The target was an archaeal transcription regulator TrmB N-terminal domain-containing protein.

Target sequence: MRKGGAFCETYGKSIRNTVLEYLLENQALDFAVGDMAREVKISRPKAYEIIGELEKKGFVAKSRIIGKTQLYLLNKTNPRAKLLMKSFKECLRLVAEEHLDNHAHSAVQSSRAGLAYAKSI

Starting nanobody, numbered sequentially along the chain: QVQLVESGGGVVQPGRSLRLSCAASGFTFDVYKVGWYRQAPGKQRELVASIYIVNGGKNYADSVKGRFTISRDNSKNTMYLQMNSLKPEDTAVYYCATSVDDDDRLRAYWGQGTQVTVSS

Modelled complex:
């Protein structure tokens, strides 16, 4: 499995949570299950199993077909998917705050360069 | 205006190396993830390498692991992809991308791409 971001850091690293994090990171775009499996580094059979379960629960839906490939999309109208998206935003904020606190000491040495860059945009 | 500009692409022989750069400009943002993607003719775009900014975690496609290295220089706001031992199957347009936490969602910004061609 790939290394995880804020969602997996919060809820633990598992195949299921890694797939959920992929969906949450790419929530604006549809995806092919094979491409997701490759990026997440899980088997195609396992990826189809998880996506099938998520589709049955309404978290993802079929979107369009390109060639012979069925694409899927996070179902943003599903209330539980909305809750998952809100939880993801909180994971981003919380993990960023934790790392900012942990870097307070070392960030003093380099913060001027980073702060100047942030202000320049 | 957010802008990502790739450079360093070109035509090289198999076994050679290239270094891609991605310069970011024109934004204030909470960057979540930076990465390189590629798209070969007739294929879907695929992730090549990425870095989660919050924890420094790096991910590589299996096809490039051990040959490619992603890095960034925070002081220059530039991301790099060092590509060693290039193979013909690495031929593609390479895009840099940045995922940022913008208001209520993650937004992705993409460069226009740089061509890498590996042929004998």
């Amino acid at each position: 499995m790939r290394k995880g971001g804020a969602f997996c850091e919060t809820y633990g690293k598992s195949i299921r949570n890694t797939v959920l994090e992929y969906l949450l990171e790419n929530q604006a775009l549809d995806f092919a299950v094979g491409d997701m499996a490759r990026e997440v580094k899980i088997s195609r059979p396992k990826a189809y199993e998880i996506i099938g379960e998520l589709e049955k629960k309404g978290f993802v839906a079929k979107s369009r077909i390109i060639g012979k490939t069925q694409l899927y999309l996070l179902n943003k109208t599903n209330p539980r998917a909305k809750l998952l998206m809100k939880s993801f935003k909180e994971c981003l904020r919380l993990v960023a705050e934790e790392h900012l606190d942990n870097h307070a000491h070392s960030a003093v040495q380099s913060s001027r360069a980073g702060l100047a860059y942030a202000k320049s945009i | 205006q957010v802008q990502l500009v790739e450079s360093g692409g070109g035509v090289v022989q198999p076994g050679r190396s290239l270094r891609l750069s991605c310069a970011a400009s024109g934004f204030t943002f909470d960057v979540y993830k930076v990465g390189w993607y590629r798209q070969a003719p007739g294929k879907q775009r695929e992730l090549v390498a990425s870095i989660y900014i919050v924890n420094g975690g790096k991910n590589y496609a299996d096809s490039v692991k051990g040959r490619f290295t992603i890095s960034r220089d925070n002081s220059k706001n530039t991301m790099y992809l060092q590509m060693n031992s290039l193979k013909p199957e690495d031929t593609a347009v390479y895009y840099c991308a940045t995922s940022v936490d913008d208001d209520d969602r993650l937004r992705a910004y993409w460069g226009q791409g740089t061509q890498v061609t590996v042929s004998s």

Every structure and binding effect described here was computed, not measured.

## Candidate 1: Asp30→Asn

Scoring Asp30→Asn suggested better predicted binding, and it became the running best. In CDR1, Asp30 had no stable target contact, whereas Asn30 grazed target Ala96. Binder Tyr32 also gained a hydrogen bond to the backbone of target Ala6, so removing the charge may have helped indirectly.

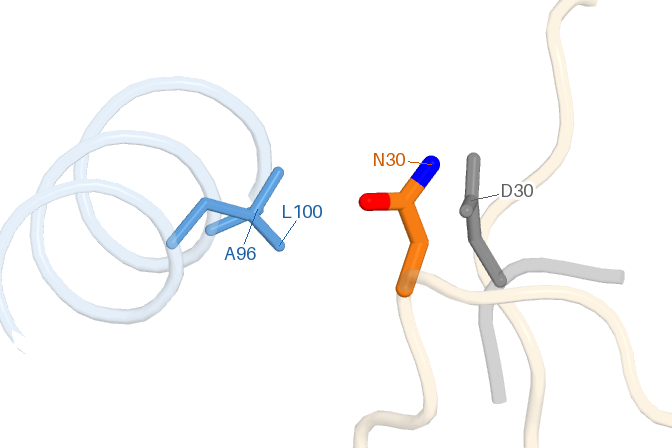
Asp30→Asn, with the old side chain gray, the new one orange, and target Ala96 and Leu100 blue. Here and below, any dashes link polar atoms that lie close in one sampled model; a bond that most other predictions lack is treated as absent in the text.

## Candidate 2: Lys58→Ile, Ser99→His, Leu106→Ala

Together, Lys58→Ile, Ser99→His and Leu106→Ala enhanced predicted affinity and were carried forward. Position 58 in CDR2 still brushed target Lys3, now without a like charge. In CDR3, histidine just reached target Glu25 and Asn26, which serine had not. Ala106 kept leucine's contact with target Phe88 but gave up Glu25 and Leu92.

The binder shifted, gaining packing against target Tyr117 and His99 while its own Tyr32 and Asp103 lost hydrogen bonds. No single substitution could be credited.

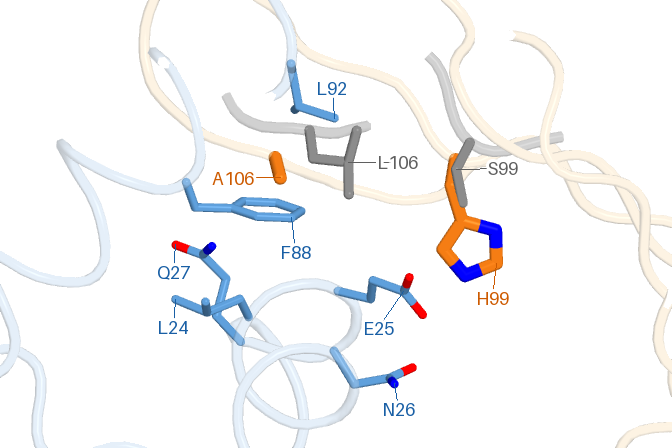
Leu106→Ala and Ser99→His near target Glu25, Asn26, Phe88 and Leu92.

## Candidate 3: His99→Gln

The predicted consequence of binder His99→Gln for complex formation was a large loss, so histidine stayed. Both side chains lightly touched target Glu25 and Asn26, while binder Ala106 moved from target Phe88 to Gln27. The rigid ring may have supported CDR3's shape, but these small differences did not explain so large an effect.

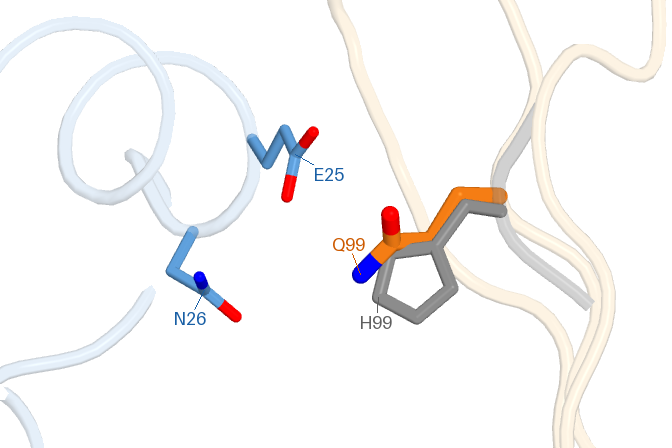
His99→Gln beside target Glu25 and Asn26.

## Candidate 4: Phe29→Ser

Against the running best, Phe29→Ser was judged about equivalent in predicted binding and was not kept. The CDR1 ring had only skimmed target Ala118, and serine made no lasting contact, suggesting that the interface depended little on this position. The backbone of binder Asp103 regained a hydrogen bond to target Lys89.

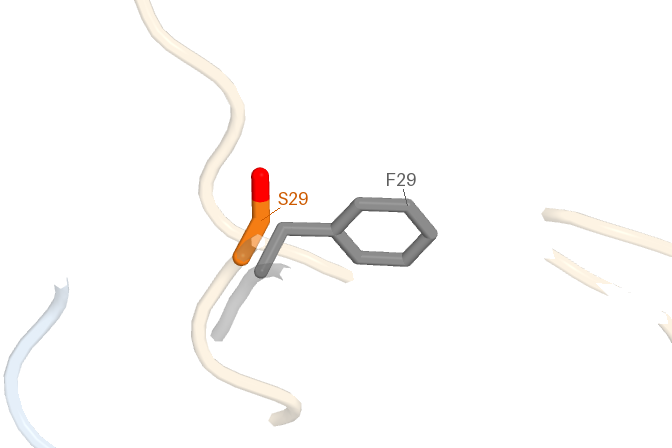
Phe29→Ser, with no target residue near enough to draw.

## Candidate 5: Val31→Leu

Modelling Val31→Leu suggested poorer binding, and valine remained. In CDR1, Val31 had rested lightly along target residues Leu115 to Ala118. With leucine those contacts disappeared, the pose moved, and binder Tyr32 stopped packing against target Glu25. Although similarly hydrophobic, the longer side chain may have fitted less well.

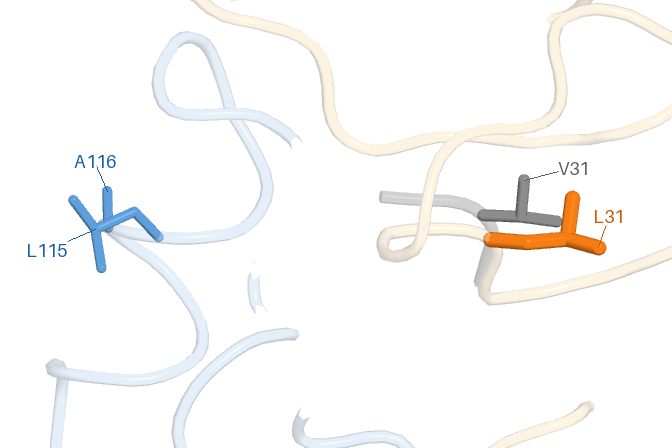
Val31→Leu near target Leu115 and Ala116.

## Candidate 6: Ile58→Thr, Asp102→Ser, Ala106→Asp

Combining Ile58→Thr, Asp102→Ser and Ala106→Asp sharply reduced predicted affinity, and none was retained. Previously, Ile58 had grazed target Lys3, the Asp102 backbone had hydrogen-bonded to target Lys89, and Ala106 had sat against target Phe88. The candidate could not be placed reliably, leaving its contacts unknown. Burying a carboxylate beside Phe88 could have been costly, but that substitution was not isolated.

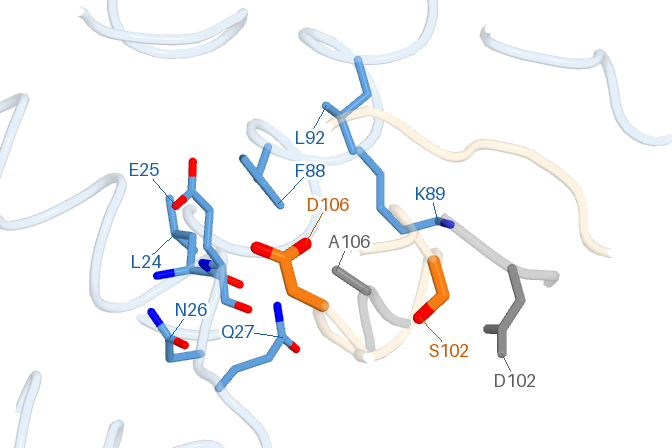
Ala106→Asp and Asp102→Ser, laid onto the earlier pose, near target Glu25, Phe88 and Lys89.

## Candidate 7: Lys33→Arg

For Lys33→Arg, the computed effect on complex formation was a loss, so lysine stayed. Both CDR1 side chains formed a salt bridge with target Glu25 and lay near the like-charged target Arg2. Arginine added a bridge to target Glu39, so the contacts alone did not explain the result. Its bulkier charged group may have been harder to accommodate beside Arg2.

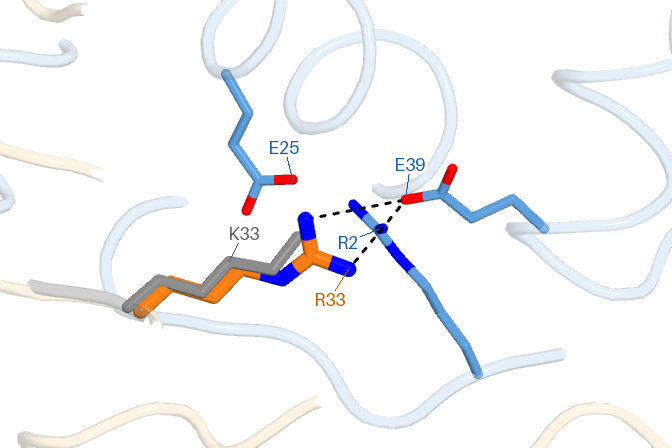
Lys33→Arg among target Arg2, Glu25 and Glu39.

## Candidate 8: Arg105→Gly

Arg105→Gly was compared with the running best, and its predicted binding was judged better, so it was carried forward. Arg105 in CDR3 had held a positive charge near target Lys76, whereas glycine merely brushed target Gln27. As the pose shifted, binder Asp101 settled against target Phe88 and Lys89, and binder Ala106 exchanged Phe88 for target Glu25. Relief of repulsion and a more flexible backbone were both plausible causes.

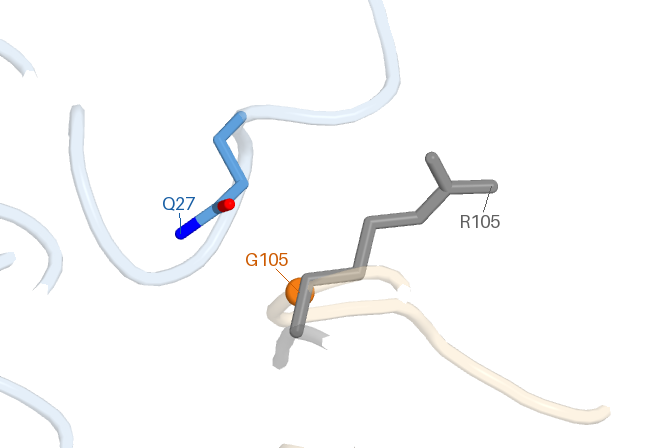
Arg105→Gly beside target Gln27.

## Candidate 9: Phe29→Tyr, Tyr52→His, Arg107→Asn

Scoring Phe29→Tyr, Tyr52→His and Arg107→Asn together suggested poorer predicted binding, and the set was dropped. In an altered pose, Tyr29 packed against target Ala116 and Lys119, while Asn107 lacked arginine's faint contact with target Ala28. In CDR2, Tyr52 had hydrogen-bonded to target Arg2 and Glu25 and lain against Gly4, Gly5 and Glu25. Histidine kept only Gly5, a likely cost that this combination could not isolate.

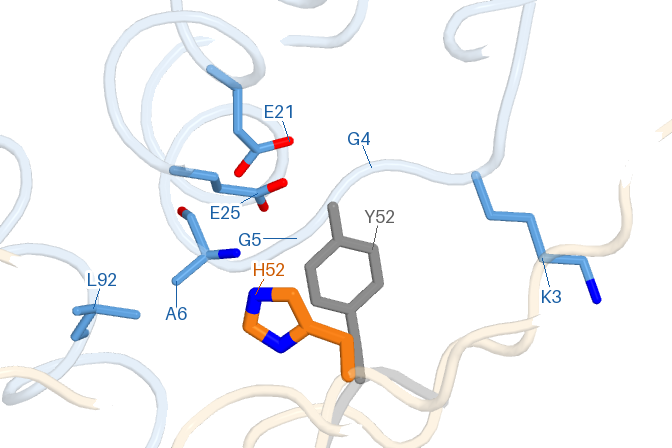
Tyr52→His near target Gly4, Gly5 and Glu25.

## Candidate 10: Tyr52→Phe

In the modelled complex, Tyr52→Phe was a strongly affinity-reducing change and was rejected. Phenylalanine preserved the packing against target Gly4, Gly5 and Glu25 but lost the hydrogen bonds to Arg2 and Glu25. Because the residues differ only by a hydroxyl, which can both donate and accept hydrogen bonds, that group appeared central to the interface.

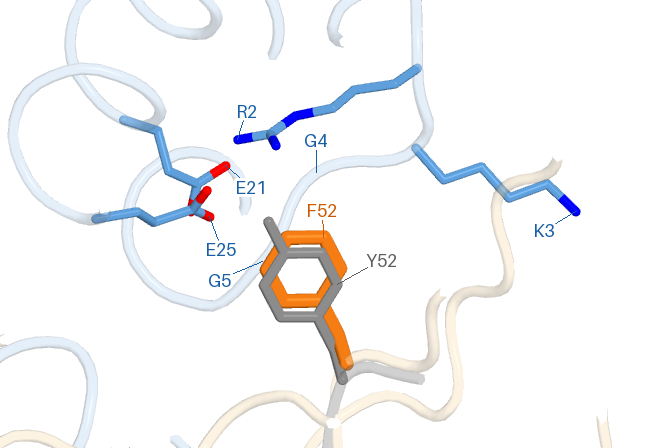
Tyr52→Phe with target Arg2, Gly4, Gly5 and Glu25.

## Candidate 11: Ala106→Ser

Ala106→Ser made essentially no difference to predicted complex formation, and alanine stayed. Despite a shift in pose, serine kept the packing against target Glu25 and Gln27 and the backbone hydrogen bond to Gln27. It added a hydrogen bond to the Glu25 backbone, which perhaps only repaid the cost of taking its hydroxyl out of water.

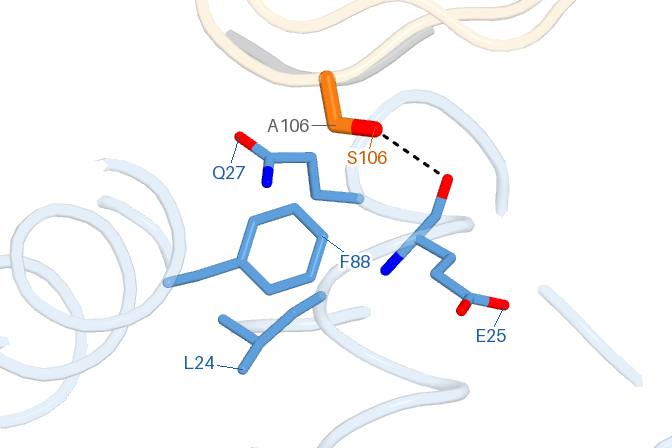
Ala106→Ser near target Leu24, Glu25, Gln27 and Phe88.

## Candidate 12: Ile53→Val

Set against the running best, Ile53→Val was judged worse in predicted binding and was discarded. Ile53 in CDR2 had no persistent target contact. Valine packed against target Gly114, but binder Ala106 lost its backbone hydrogen bond to target Gln27. Isoleucine's extra carbon may have mattered for the binder's own shape.

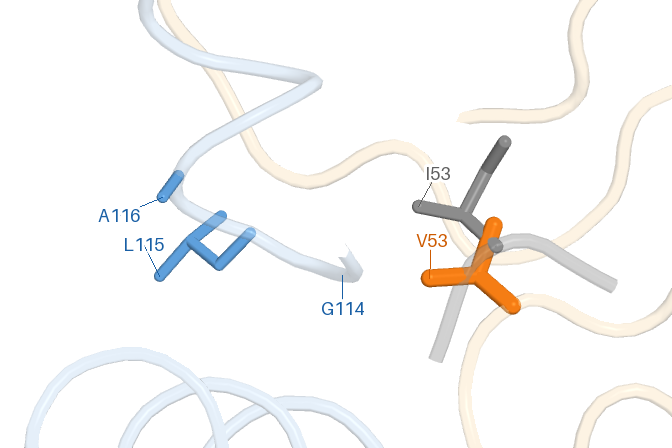
Ile53→Val near target Gly114, Leu115 and Ala116.

## Candidate 13: Tyr52→His

Modelling Tyr52→His alone suggested far poorer binding, and tyrosine was retained. Histidine again touched only target Gly5, losing the hydrogen bonds to Arg2 and Glu25. The pose moved, costing binder Val54 its packing against target His99 and binder Ala106 its bond to target Gln27. The shorter side chain probably could not reach the hydroxyl's partners.

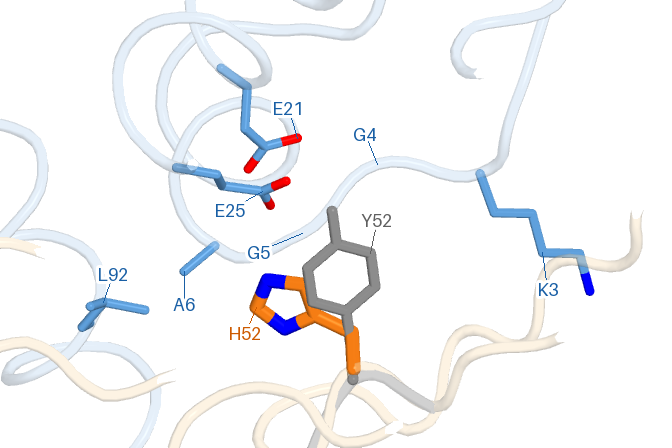
Tyr52→His with target Gly4, Gly5, Glu21 and Glu25.

## Candidate 14: Arg107→Glu

Arg107→Glu greatly reduced predicted affinity and was not adopted. Arg107 in CDR3 had only grazed target Ala28, and the candidate gave no dependable pose, so contacts could not explain the loss. Another negative charge in an already acidic loop may have disturbed its shape or repelled acidic target residues.

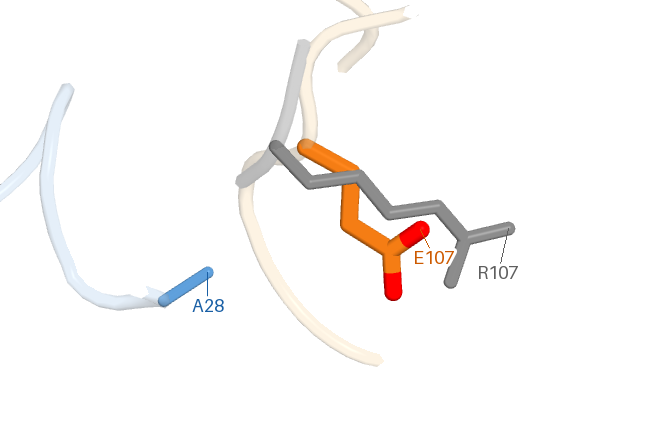
Arg107→Glu, laid onto the earlier pose, beside target Ala28.

## Candidate 15: Phe27→Val, Val34→Ile, Ile58→Tyr

Phe27→Val, Val34→Ile and Ile58→Tyr together left predicted complex formation about unchanged, and the running best stood. In CDR1, Val27 lost phenylalanine's packing against target Tyr117, while Ile34 newly reached target Leu115. Position 58 still skimmed target Lys3. In the shifted pose, binder Ile53 met target Tyr117 and binder Val54 lost its packing against target His99. These gains and losses may have cancelled.

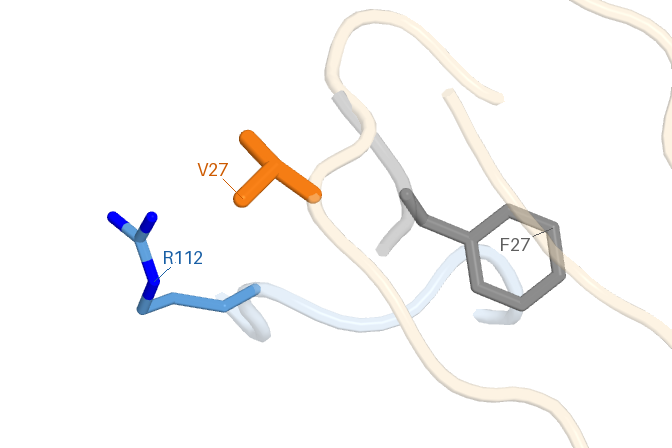
Phe27→Val near target Arg112, with the old binder laid onto the new pose.

## What the predictions favored

Candidate 8 was the best overall, with far better predicted binding than the start and a moderately confident interface. It carried Asp30→Asn, Lys58→Ile, Ser99→His, Arg105→Gly and Leu106→Ala.

Final sequence: QVQLVESGGGVVQPGRSLRLSCAASGFTFNVYKVGWYRQAPGKQRELVASIYIVNGGINYADSVKGRFTISRDNSKNTMYLQMNSLKPEDTAVYYCATHVDDDDGARAYWGQGTQVTVSS

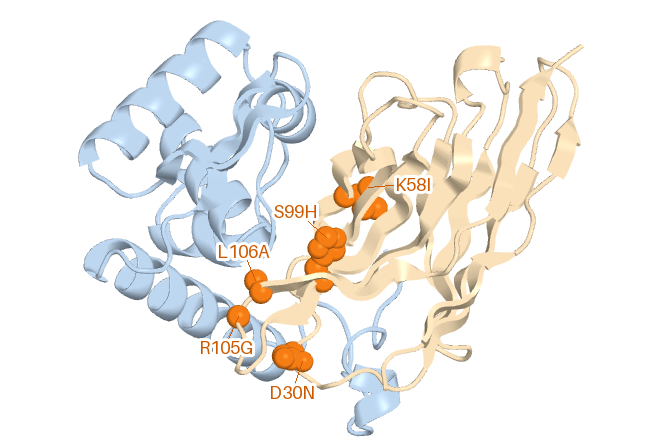
The final complex, with the target pale blue, the binder pale orange, and side chains differing from the start as orange spheres.

The predictions favored a polar center around target Glu25, with tyrosine at binder position 52 hydrogen-bonding to it and to target Arg2, and lysine at 33 forming a salt bridge. Binder Tyr32 and Val54 covered the helical target surface from Phe88 to His99. Binder Asn55 and Asn59 hydrogen-bonded near the target's N-terminus, while Asp62 and Asp101 paired with target Lys41 and Lys89, although these surrounding positions were never varied.

In CDR3, the predictions favored histidine at 99, glycine at 105, a small uncharged residue at 106 and arginine at 107. They disfavored losing the Tyr52 hydroxyl, glutamine at 99, charge reversal at 107, and even conservative substitutions at binder positions 31, 33 and 53.